Side chains at an antibody interface with acylphosphatase

The surface covered by this antibody Fv lies on acylphosphatase from Bifidobacterium longum. It is formed mainly by two loops and the helices beside them, and it offers aromatic side chains, several arginines and exposed backbone.

Target sequence: MRQSANLVRKHIVVTGLVQGVGFRYFTVTQARRLGVQGWVRNCRDGSVELEAQGSSDAVQALVEQLAIGPRWSEVSHVAVHDMPIIDETARAFGVRQ

Starting Fv: VH: QVQLVQSGAEVKKPGASVKVSCKASGYNFTIYSIHWVRQAPGQGLEWIGYIVIIEDTPYYNQKFKNRVTMTRDTSTSTAYMELSRLRSEDTAVYYCARIDMGDFRTPDAMDIWGQGTTLTVSS VL: DIQMTQSPSSLSASVGDRVTITCKASQSLDKFGKKYLNWYQQKPGKAPKLLIYAASNLQSGVPSRFSGSGSGTDFTLTISPVQAEDFATYYCQQGLKLPLTFGAGTKLELK

Predicted complex (target, then binder):
């Protein structure tokens, strides 16, 4: 990661046994601990989708936690794509409907 | 004091449905999951599924997934399990129990159990 | 699914004895430096009661005569010395993967 080394925004899709296991609660907890802003939601196809914005190191640490998941999840894949930084209005990371 | 109190015994005929309640008190209901476990007469313990309270998201043992529904009401701190299309082999004591949904790095167990609800399914 | 094999299915003991109950999982229960194995006691007509979590941690309020050990696939519950109130059925349970599964139980009876 070479551009703005301090601030990135990623669109992330987690697949596997990831719904019904506390994955959104886990994601919010990890994101807030790491100082990452954004949101997480359950998708109808069974995946968990999120956007994460923060320092490159913090977002990477979050991605590594998502690959582990909460204790009863089975994560098959974490897809990560860059997206433009947006002006977050100082909201803590939260669950989106 | 921390406790889970279940609804009373039920007698049902085959083909009917039953809904068991599990009322929590003495702790923060939303940061736990509620698990349902049954025990047929003279048999061991069988896990039915659980519900993540804060997410309102259940997960069912495949054996029961087409017949069981787990819900909760955070305003009354109560979890529910409904089992439909009852059979005689569903005769069992049904327990609720909690597990902490805290840090994923802490393995937790079912530390508090309800007193059990006896279900008898007979013609 | 993770199968849990518990032995013996029953045993007889006198007050004061040392008893050992074993539990074997069909796959390792070690993950993230933790051991996802719990032990419960159940008396007739009562709900199970947690004794040991994470293989070896004594639950609050449980007497120190209960202890747990093991790792990987092999786990042990030890009661020493056995007291009159310990005659009950004991279950191991794995918490690593869904569905959560229990051993078939070990009934501890007074000799």
């Amino acid at each position: 990661m070479r551009q703005s080394a301090n601030l990135v925004r990623k669109h992330i899709v987690v697949t596997g046994l990831v719904q019904g296991v506390g994955f959104r609660y886990f994601t919010v907890t990890q994101a807030r601990r790491l100082g990452v802003q954004g949101w997480v939601r359950n998708c109808r196809d069974g995946s968990v989708e999120l956007e994460a914005q923060g320092s490159s190191d913090a977002v990477q640490a979050l991605v590594e936690q998502l690959a582990i998941g909460p204790r009863w999840s089975e994560v098959s894949h974490v897809a990560v794509h860059d997206m433009p930084i947006i002006d977050e209005t100082a909201r803590a990371f939260g669950v989106r409907q | 004091q921390v406790q889970l109190v279940q609804s009373g015994a039920e007698v049902k005929k085959p083909g009917a449905s039953v809904k068991v309640s599990c009322k929590a008190s003495g702790y923060n209901f939303t940061i736990y999951s509620i698990h349902w476990v049954r025990q047929a007469p003279g048999q061991g313990l069988e896990w039915i599924g659980y519900i993540v309270i804060i997410e309102d998201t259940p997960y069912y043992n495949q054996k029961f997934k087409n017949r069981v529904t787990m819900t909760r009401d955070t305003s009354t701190s109560t979890a529910y399990m409904e089992l439909s299309r009852l059979r005689s082999e569903d005769t069992a004591v049904y327990y609720c129990a909690r597990i902490d949904m805290g840090d994923f790095r802490t393995p937790d167990a079912m530390d508090i159990w309800g007193q059990g609800t006896t279900l008898t399914v007979s013609s | 699914d993770i199968q849990m094999t518990q032995s013996p299915s029953s045993l007889s003991a006198s007050v004061g004895d040392r008893v050992t109950i074993t539990c074997k999982a069909s796959q390792s229960l070690d993950k993230f430096g933790k051991k996802y194995l719990n032990w419960y006691q159940q008396k007739p007509g009562k709900a199970p009661k947690l004794l040991i979590y994470a293989a070896s941690n004594l639950q609050s309020g449980v007497p120190s005569r209960f202890s747990g050990s093991g790792s990987g696939t092999d786990f042990t519950l030890t009661i020493s010395p056995v007291q009159a109130e310990d005659f009950a059925t004991y279950y191991c349970q794995q918490g690593l993967k869904l569905p959560l599964t229990f051993g078939a139980g070990t009934k501890l009876e007074l000799k």

Every structure and binding outcome here comes from prediction, and none has been measured. HC and LC mark the binder's heavy and light chains, and numbering runs sequentially along each chain. Each mutant is made from, and compared with, the best design so far, called the reference.

Mutant 1. The swap HC D100Y changes a CDR-H3 aspartate whose backbone hydrogen bonds to target Arg71. When it is introduced into the starting design, predicted binding is greatly improved, and this mutant becomes the reference. Tyrosine keeps the backbone bond, and the gains appear nearby: HC Met101 reaches target Trp72, HC Phe104 settles against target Tyr25 and Thr29, and HC Arg105 is no longer near the like charge of target Arg33. The swap probably works by reshaping the loop.

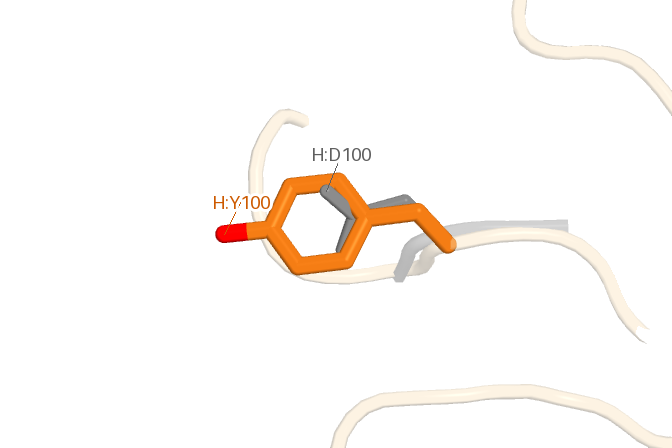
HC D100Y, with the old side chain gray and the new one orange; target residues are blue in close-ups, but none is near enough to draw here. Here and below, any dashes link polar atoms that lie close in one sampled model; the text goes by what most predictions agree on, which may be fewer bonds.

Mutant 2. HC Y100E and HC D103Q alter two CDR-H3 residues that both bond to target Arg71 through their backbones. When the pair is introduced, the modelled complex is much weaker, and the reference stands. The binder cannot be placed reliably, so there are no new contacts to read. Losing the tyrosine may undo the loop arrangement, but the two effects cannot be separated.

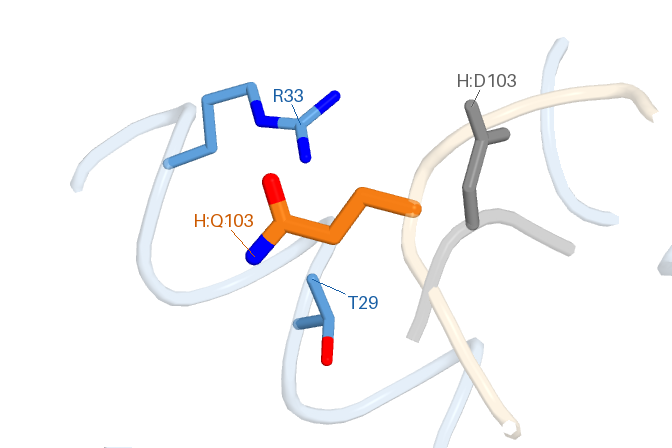
HC D103Q, overlaid on the reference pose, with target Thr29 and Arg33.

Mutant 3. HC D103R alone reverses the charge of a residue whose backbone bonds to target Arg71. In silico, it should lower affinity sharply, and it is set aside. No dependable pose emerges, and the old backbone contact does not explain why arginine fares poorly in this background.

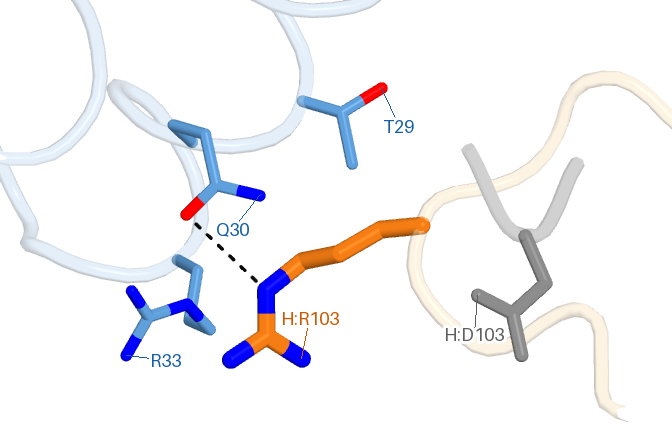
HC D103R with target Thr29, Gln30 and Arg33.

Mutant 4. HC F104I replaces a CDR-H3 ring that lies against target Tyr25, Phe26, Thr29 and Pro70, while its backbone bonds to target Arg71. If this swap were made, binding would probably be badly compromised, so phenylalanine stays. Isoleucine rests only on target Arg71. A few contacts form elsewhere, but HC Met101 loses target Trp72, and HC Arg105 loses target Phe26 and Gln65. A broad, flat ring seems to span this patch and steady its neighbours as a smaller, branched side chain cannot.

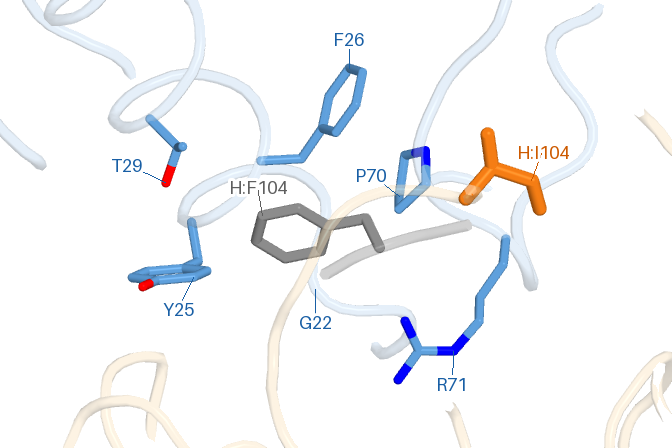
HC F104I with target Tyr25, Phe26, Thr29, Pro70 and Arg71.

Mutant 5. LC L98I changes a CDR-L3 leucine that sits against target Trp72. Introducing it is predicted to lower affinity greatly, and leucine is retained. The model gives no trustworthy placement. Since the two residues are equal in size and both hydrophobic, shape is the likely issue: isoleucine branches closer to the backbone and may fit poorly beside the indole ring.

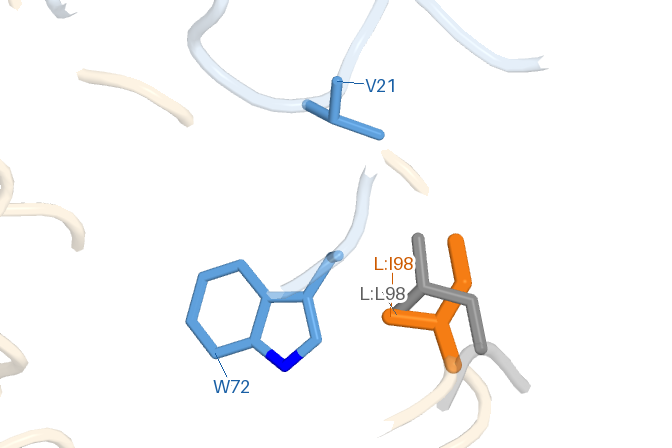
LC L98I with target Val21 and Trp72.

Mutant 6. HC H35Y enlarges a CDR-H1 residue that also contacts target Trp72. When it is introduced into the reference, computed binding is severely weakened, and the swap is dropped. The pose is uncertain, so we can only infer that the longer tyrosine crowds a space suited to histidine.

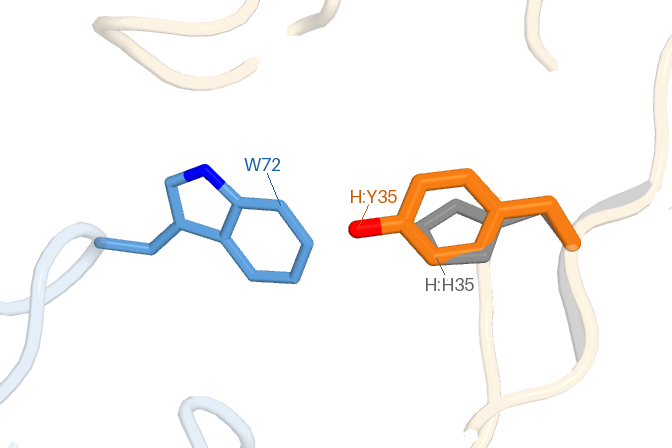
HC H35Y, overlaid on the reference pose, with target Trp72.

Mutant 7. HC R105L replaces a CDR-H3 arginine that lies along target Phe26 and Ile68 and hydrogen bonds to target Gln65 and the Gly69 backbone. With leucine introduced, the predicted complex is far weaker, so arginine stays. Leucine keeps only the Ile68 contact, and HC Phe104 loses a bond to target Arg71. Arginine apparently does two jobs, packing with its long stem and donating hydrogen bonds from its tip, and leucine manages only part of the first.

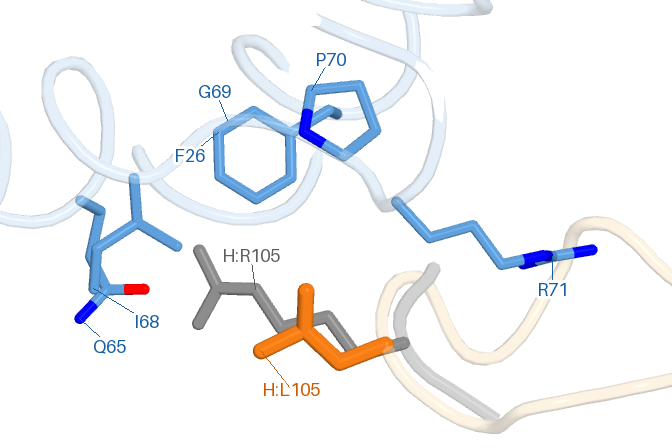
HC R105L with target Phe26, Gln65, Ile68 and Gly69.

Mutant 8. HC H35Y and LC L98N together change two of the side chains touching target Trp72. In silico, the pair should lower affinity by a wide margin, and neither is kept. No reliable complex is obtained. The tyrosine is already unfavorable alone, so we learn only that a polar asparagine at LC position 98 does not rescue it.

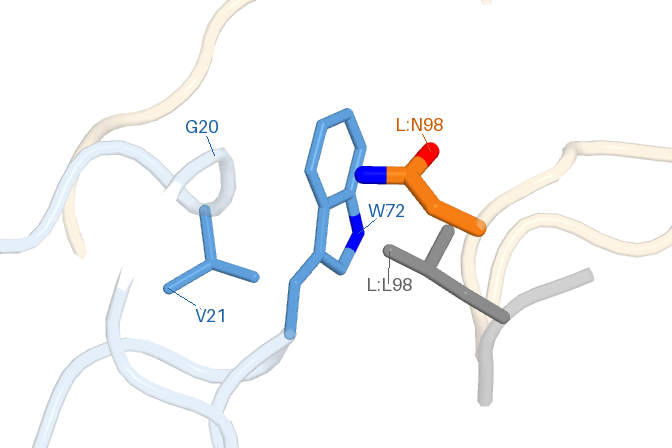
LC L98N with target Gly20, Val21 and Trp72.

Mutant 9. HC R105S shortens the arginine that reaches target Phe26, Gln65, Ile68 and Gly69, while LC K97T changes a CDR-L3 lysine that just grazes target Trp72 and Glu74. If both were made, binding would probably suffer heavily, and the reference is unchanged. The new contacts cannot be assigned. Loss of the arginine is a plausible cause, given mutant 7, though the LC swap may contribute.

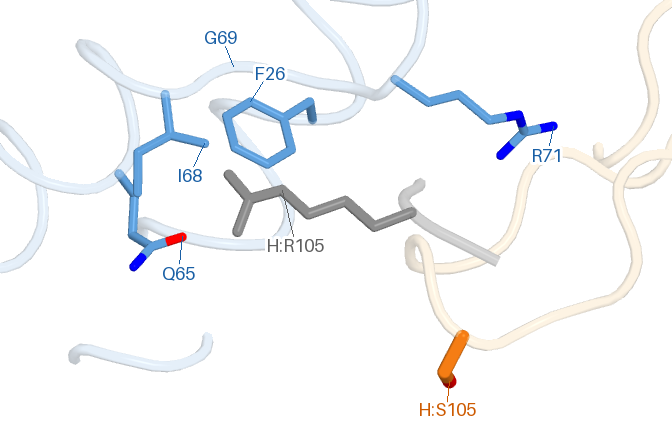
HC R105S, overlaid on the reference pose, with target Phe26, Gln65, Ile68 and Gly69.

Mutant 10. HC I31T changes a CDR-H1 residue at the fringe of target Tyr25, and HC D103R again replaces the aspartate whose backbone bonds to target Arg71. Introducing both raises predicted affinity, and this mutant becomes the reference. Each new residue contacts the target much as the old one does, and HC Phe104 even loses one bond to Arg71, so the contacts do not explain the gain. Only HC Thr31 separates this design from mutant 3, which suggests that it makes the difference when HC Arg103 is present. Its effect alone is unknown.

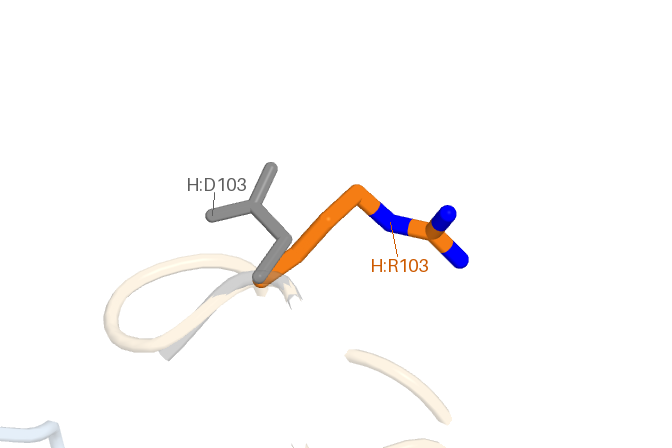
HC D103R, with no target residue near enough to draw.

Mutant 11. HC I54D puts a charge in place of a CDR-H2 isoleucine that leans on target Tyr25. When it is introduced into the reference, modelled binding is weakened, and isoleucine is retained. Aspartate still touches Tyr25 and adds a hydrogen bond to it. However, HC Val52 leaves target Gly22, HC Glu55 loses its bond to the Tyr25 backbone, and HC Thr57 loses one to target Arg24. One new hydrogen bond apparently does not pay for disturbing the loop.

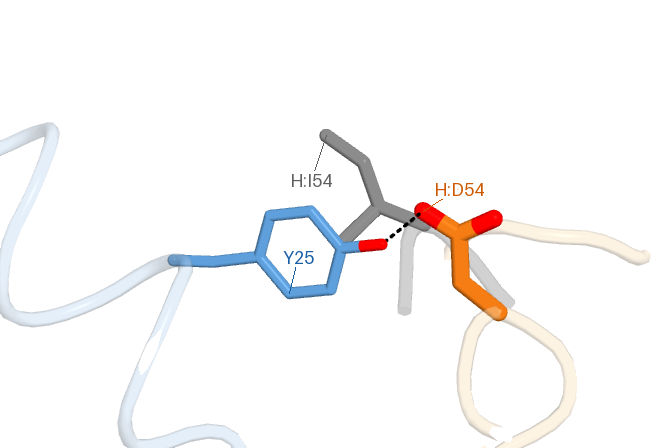
HC I54D with target Tyr25.

Mutant 12. HC Y50F and HC P58Q both lie in CDR-H2. The tyrosine contacts target Trp72 and Gly20 and hydrogen bonds to the Gly20 backbone, while the proline only brushes that glycine. When the pair is introduced, the computed complex is tighter, and both swaps enter the reference. Phenylalanine keeps just the Trp72 contact, glutamine remains peripheral, and HC Glu55 and Thr57 each lose a hydrogen bond. The hydroxyl seems dispensable, but these losses do not account for the improvement, and neither swap can take sole credit.

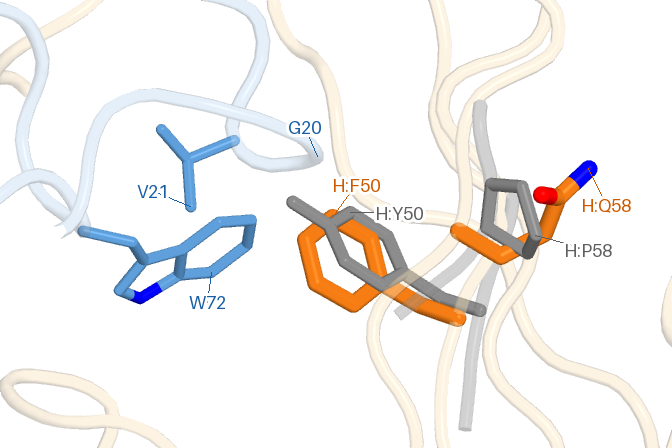
HC Y50F and HC P58Q with target Gly20, Val21 and Trp72.

Mutant 13. HC F50L removes the ring that meets target Trp72, and HC D108E lengthens a CDR-H3 residue whose backbone bonds to target Arg71. In silico, they should lower affinity substantially, and both are discarded. Those two contacts survive, but HC Phe104 loses target Thr29 and its backbone bond with Arg71, and HC Arg105 loses target Phe26. Either swap might shift CDR-H3, so even conservative changes deserve a look beyond their own position.

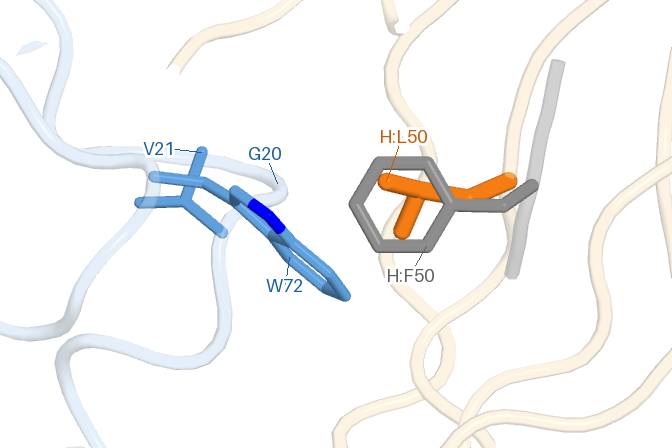
HC F50L with target Gly20, Val21 and Trp72.

Mutant 14. HC F50Y returns the hydroxyl to the ring beside target Trp72, and LC L96S changes a CDR-L3 leucine in marginal contact with target Arg71 and Trp72. If both were made, binding would probably be about the same, so the reference holds. Tyrosine regains its contacts with target Gly20, and serine stays marginal. LC Lys31 and Phe32 pick up target Arg71, while HC Val52 loses target Gly22. Both swaps may be tolerated, or their effects may cancel.

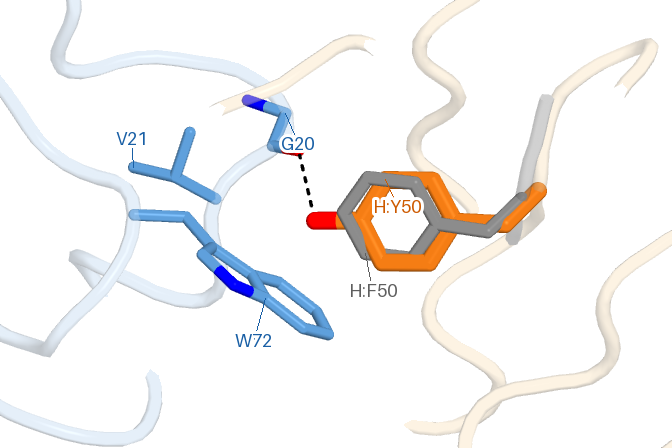
HC F50Y with target Gly20, Val21 and Trp72.

Mutant 15. HC Q58H alters a residue that scarcely reaches target Gly20, and HC R105Q replaces the arginine engaging target Phe26, Gln65, Ile68 and Gly69. Introducing them is expected to lower affinity steeply, and neither is carried forward. Histidine stays at the edge, but glutamine holds no consistent contact. HC Met101 and Phe104 both lose target Tyr25, and the methionine also loses target Trp72. Together with mutants 7 and 9, this suggests that neither a hydrophobic nor a neutral polar side chain substitutes for the arginine.

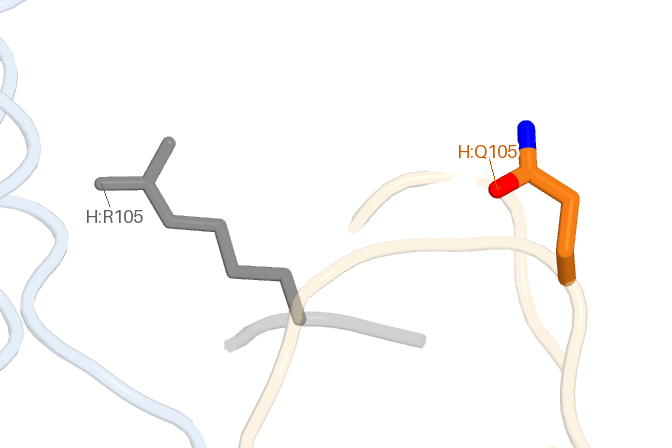
HC R105Q, with the reference binder overlaid on the mutant's pose and no target residue near enough to draw.

Mutant 16. HC F50Y is now paired with HC I99V in CDR-H3, so both swaps affect residues resting on target Trp72. When they are introduced into the reference, predicted binding is greatly weakened, and the pair is dropped. Tyrosine still meets Trp72, but valine hardly reaches it, and HC Arg105 loses its bond to the backbone of target Gln65. Since tyrosine appears tolerated in mutant 14, the shortened side chain at HC position 99 is the likelier cause, although it is not tested alone.

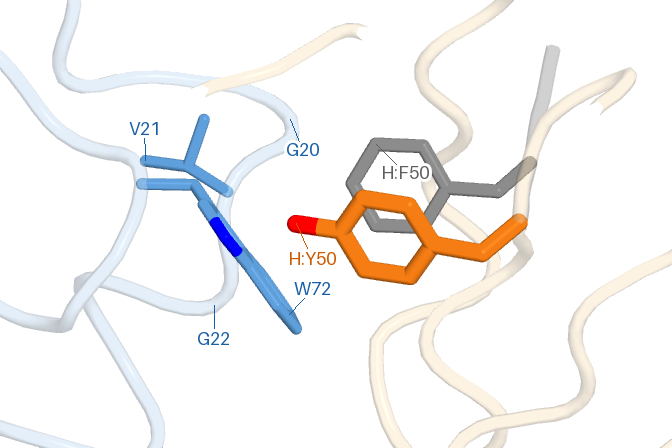
HC F50Y with target Gly20, Val21, Gly22 and Trp72.

Mutant 17. HC G102S adds a side chain to a CDR-H3 glycine that skims target Tyr25, and LC Y36E replaces a CDR-L1 ring lying against target Arg71. When both are introduced, the modelled complex is much weaker, and the reference stands. Glutamate forms a salt bridge with Arg71, while serine has no stable contact. HC Arg103 gains contacts with target Gly69, Pro70 and Arg71, but HC Phe104 loses target Tyr25 and Phe26, and HC Met101 loses target Trp72. Either swap may drive this rearrangement, in which new polar contacts seem a poor trade for aromatic packing.

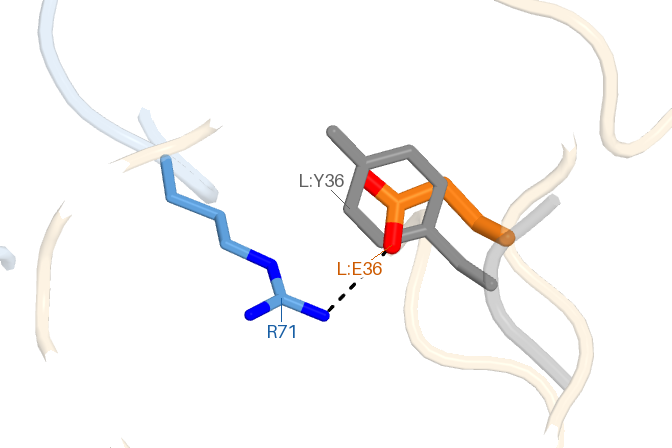
LC Y36E with target Arg71.

The best design overall is mutant 12, which is predicted to bind far better than the start and has a confidently modelled interface. It carries HC I31T, Y50F, P58Q, D100Y and D103R, with the LC unchanged.

Final Fv: VH: QVQLVQSGAEVKKPGASVKVSCKASGYNFTTYSIHWVRQAPGQGLEWIGFIVIIEDTQYYNQKFKNRVTMTRDTSTSTAYMELSRLRSEDTAVYYCARIYMGRFRTPDAMDIWGQGTTLTVSS VL: DIQMTQSPSSLSASVGDRVTITCKASQSLDKFGKKYLNWYQQKPGKAPKLLIYAASNLQSGVPSRFSGSGSGTDFTLTISPVQAEDFATYYCQQGLKLPLTFGAGTKLELK

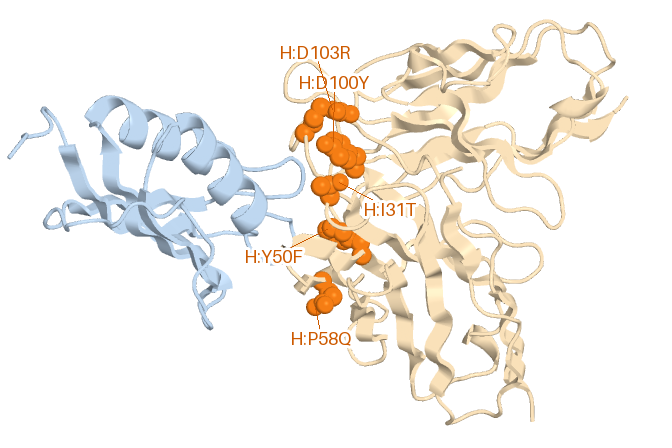
The whole final complex, with the target pale blue, the binder pale orange and the side chains that differ from the start as orange spheres.

What does this target want from a binder? The predictions favor a closely fitted, largely hydrophobic enclosure for target Trp72, built from HC His35, Phe50, Ile99 and Met101 with LC Leu98 and Leu100. They prefer the compact histidine at HC 35 and leucine's shape at LC 98. Paired swaps suggest, less firmly, an aromatic ring at HC 50 and the full length of isoleucine at HC 99.

Along the target helices, the predictions favor a flat aromatic ring at HC 104, arginine at HC 105 for both packing and hydrogen bonding, and a hydrophobic residue at HC 54 against target Tyr25. In the best model, HC Glu55 bonds to the backbone of target Phe23 through Tyr25, while target Arg71 is held by binder backbone and the ring of LC Tyr36. Tyrosine is favored at HC 100, apparently for its effect on loop shape, and arginine at HC 103 is favored only in the company of HC Thr31. The changes to avoid, on these predictions, are those that crowd or loosen the enclosure around the tryptophan, remove HC Phe104 or Arg105, or gain a polar contact at the cost of the surrounding packing.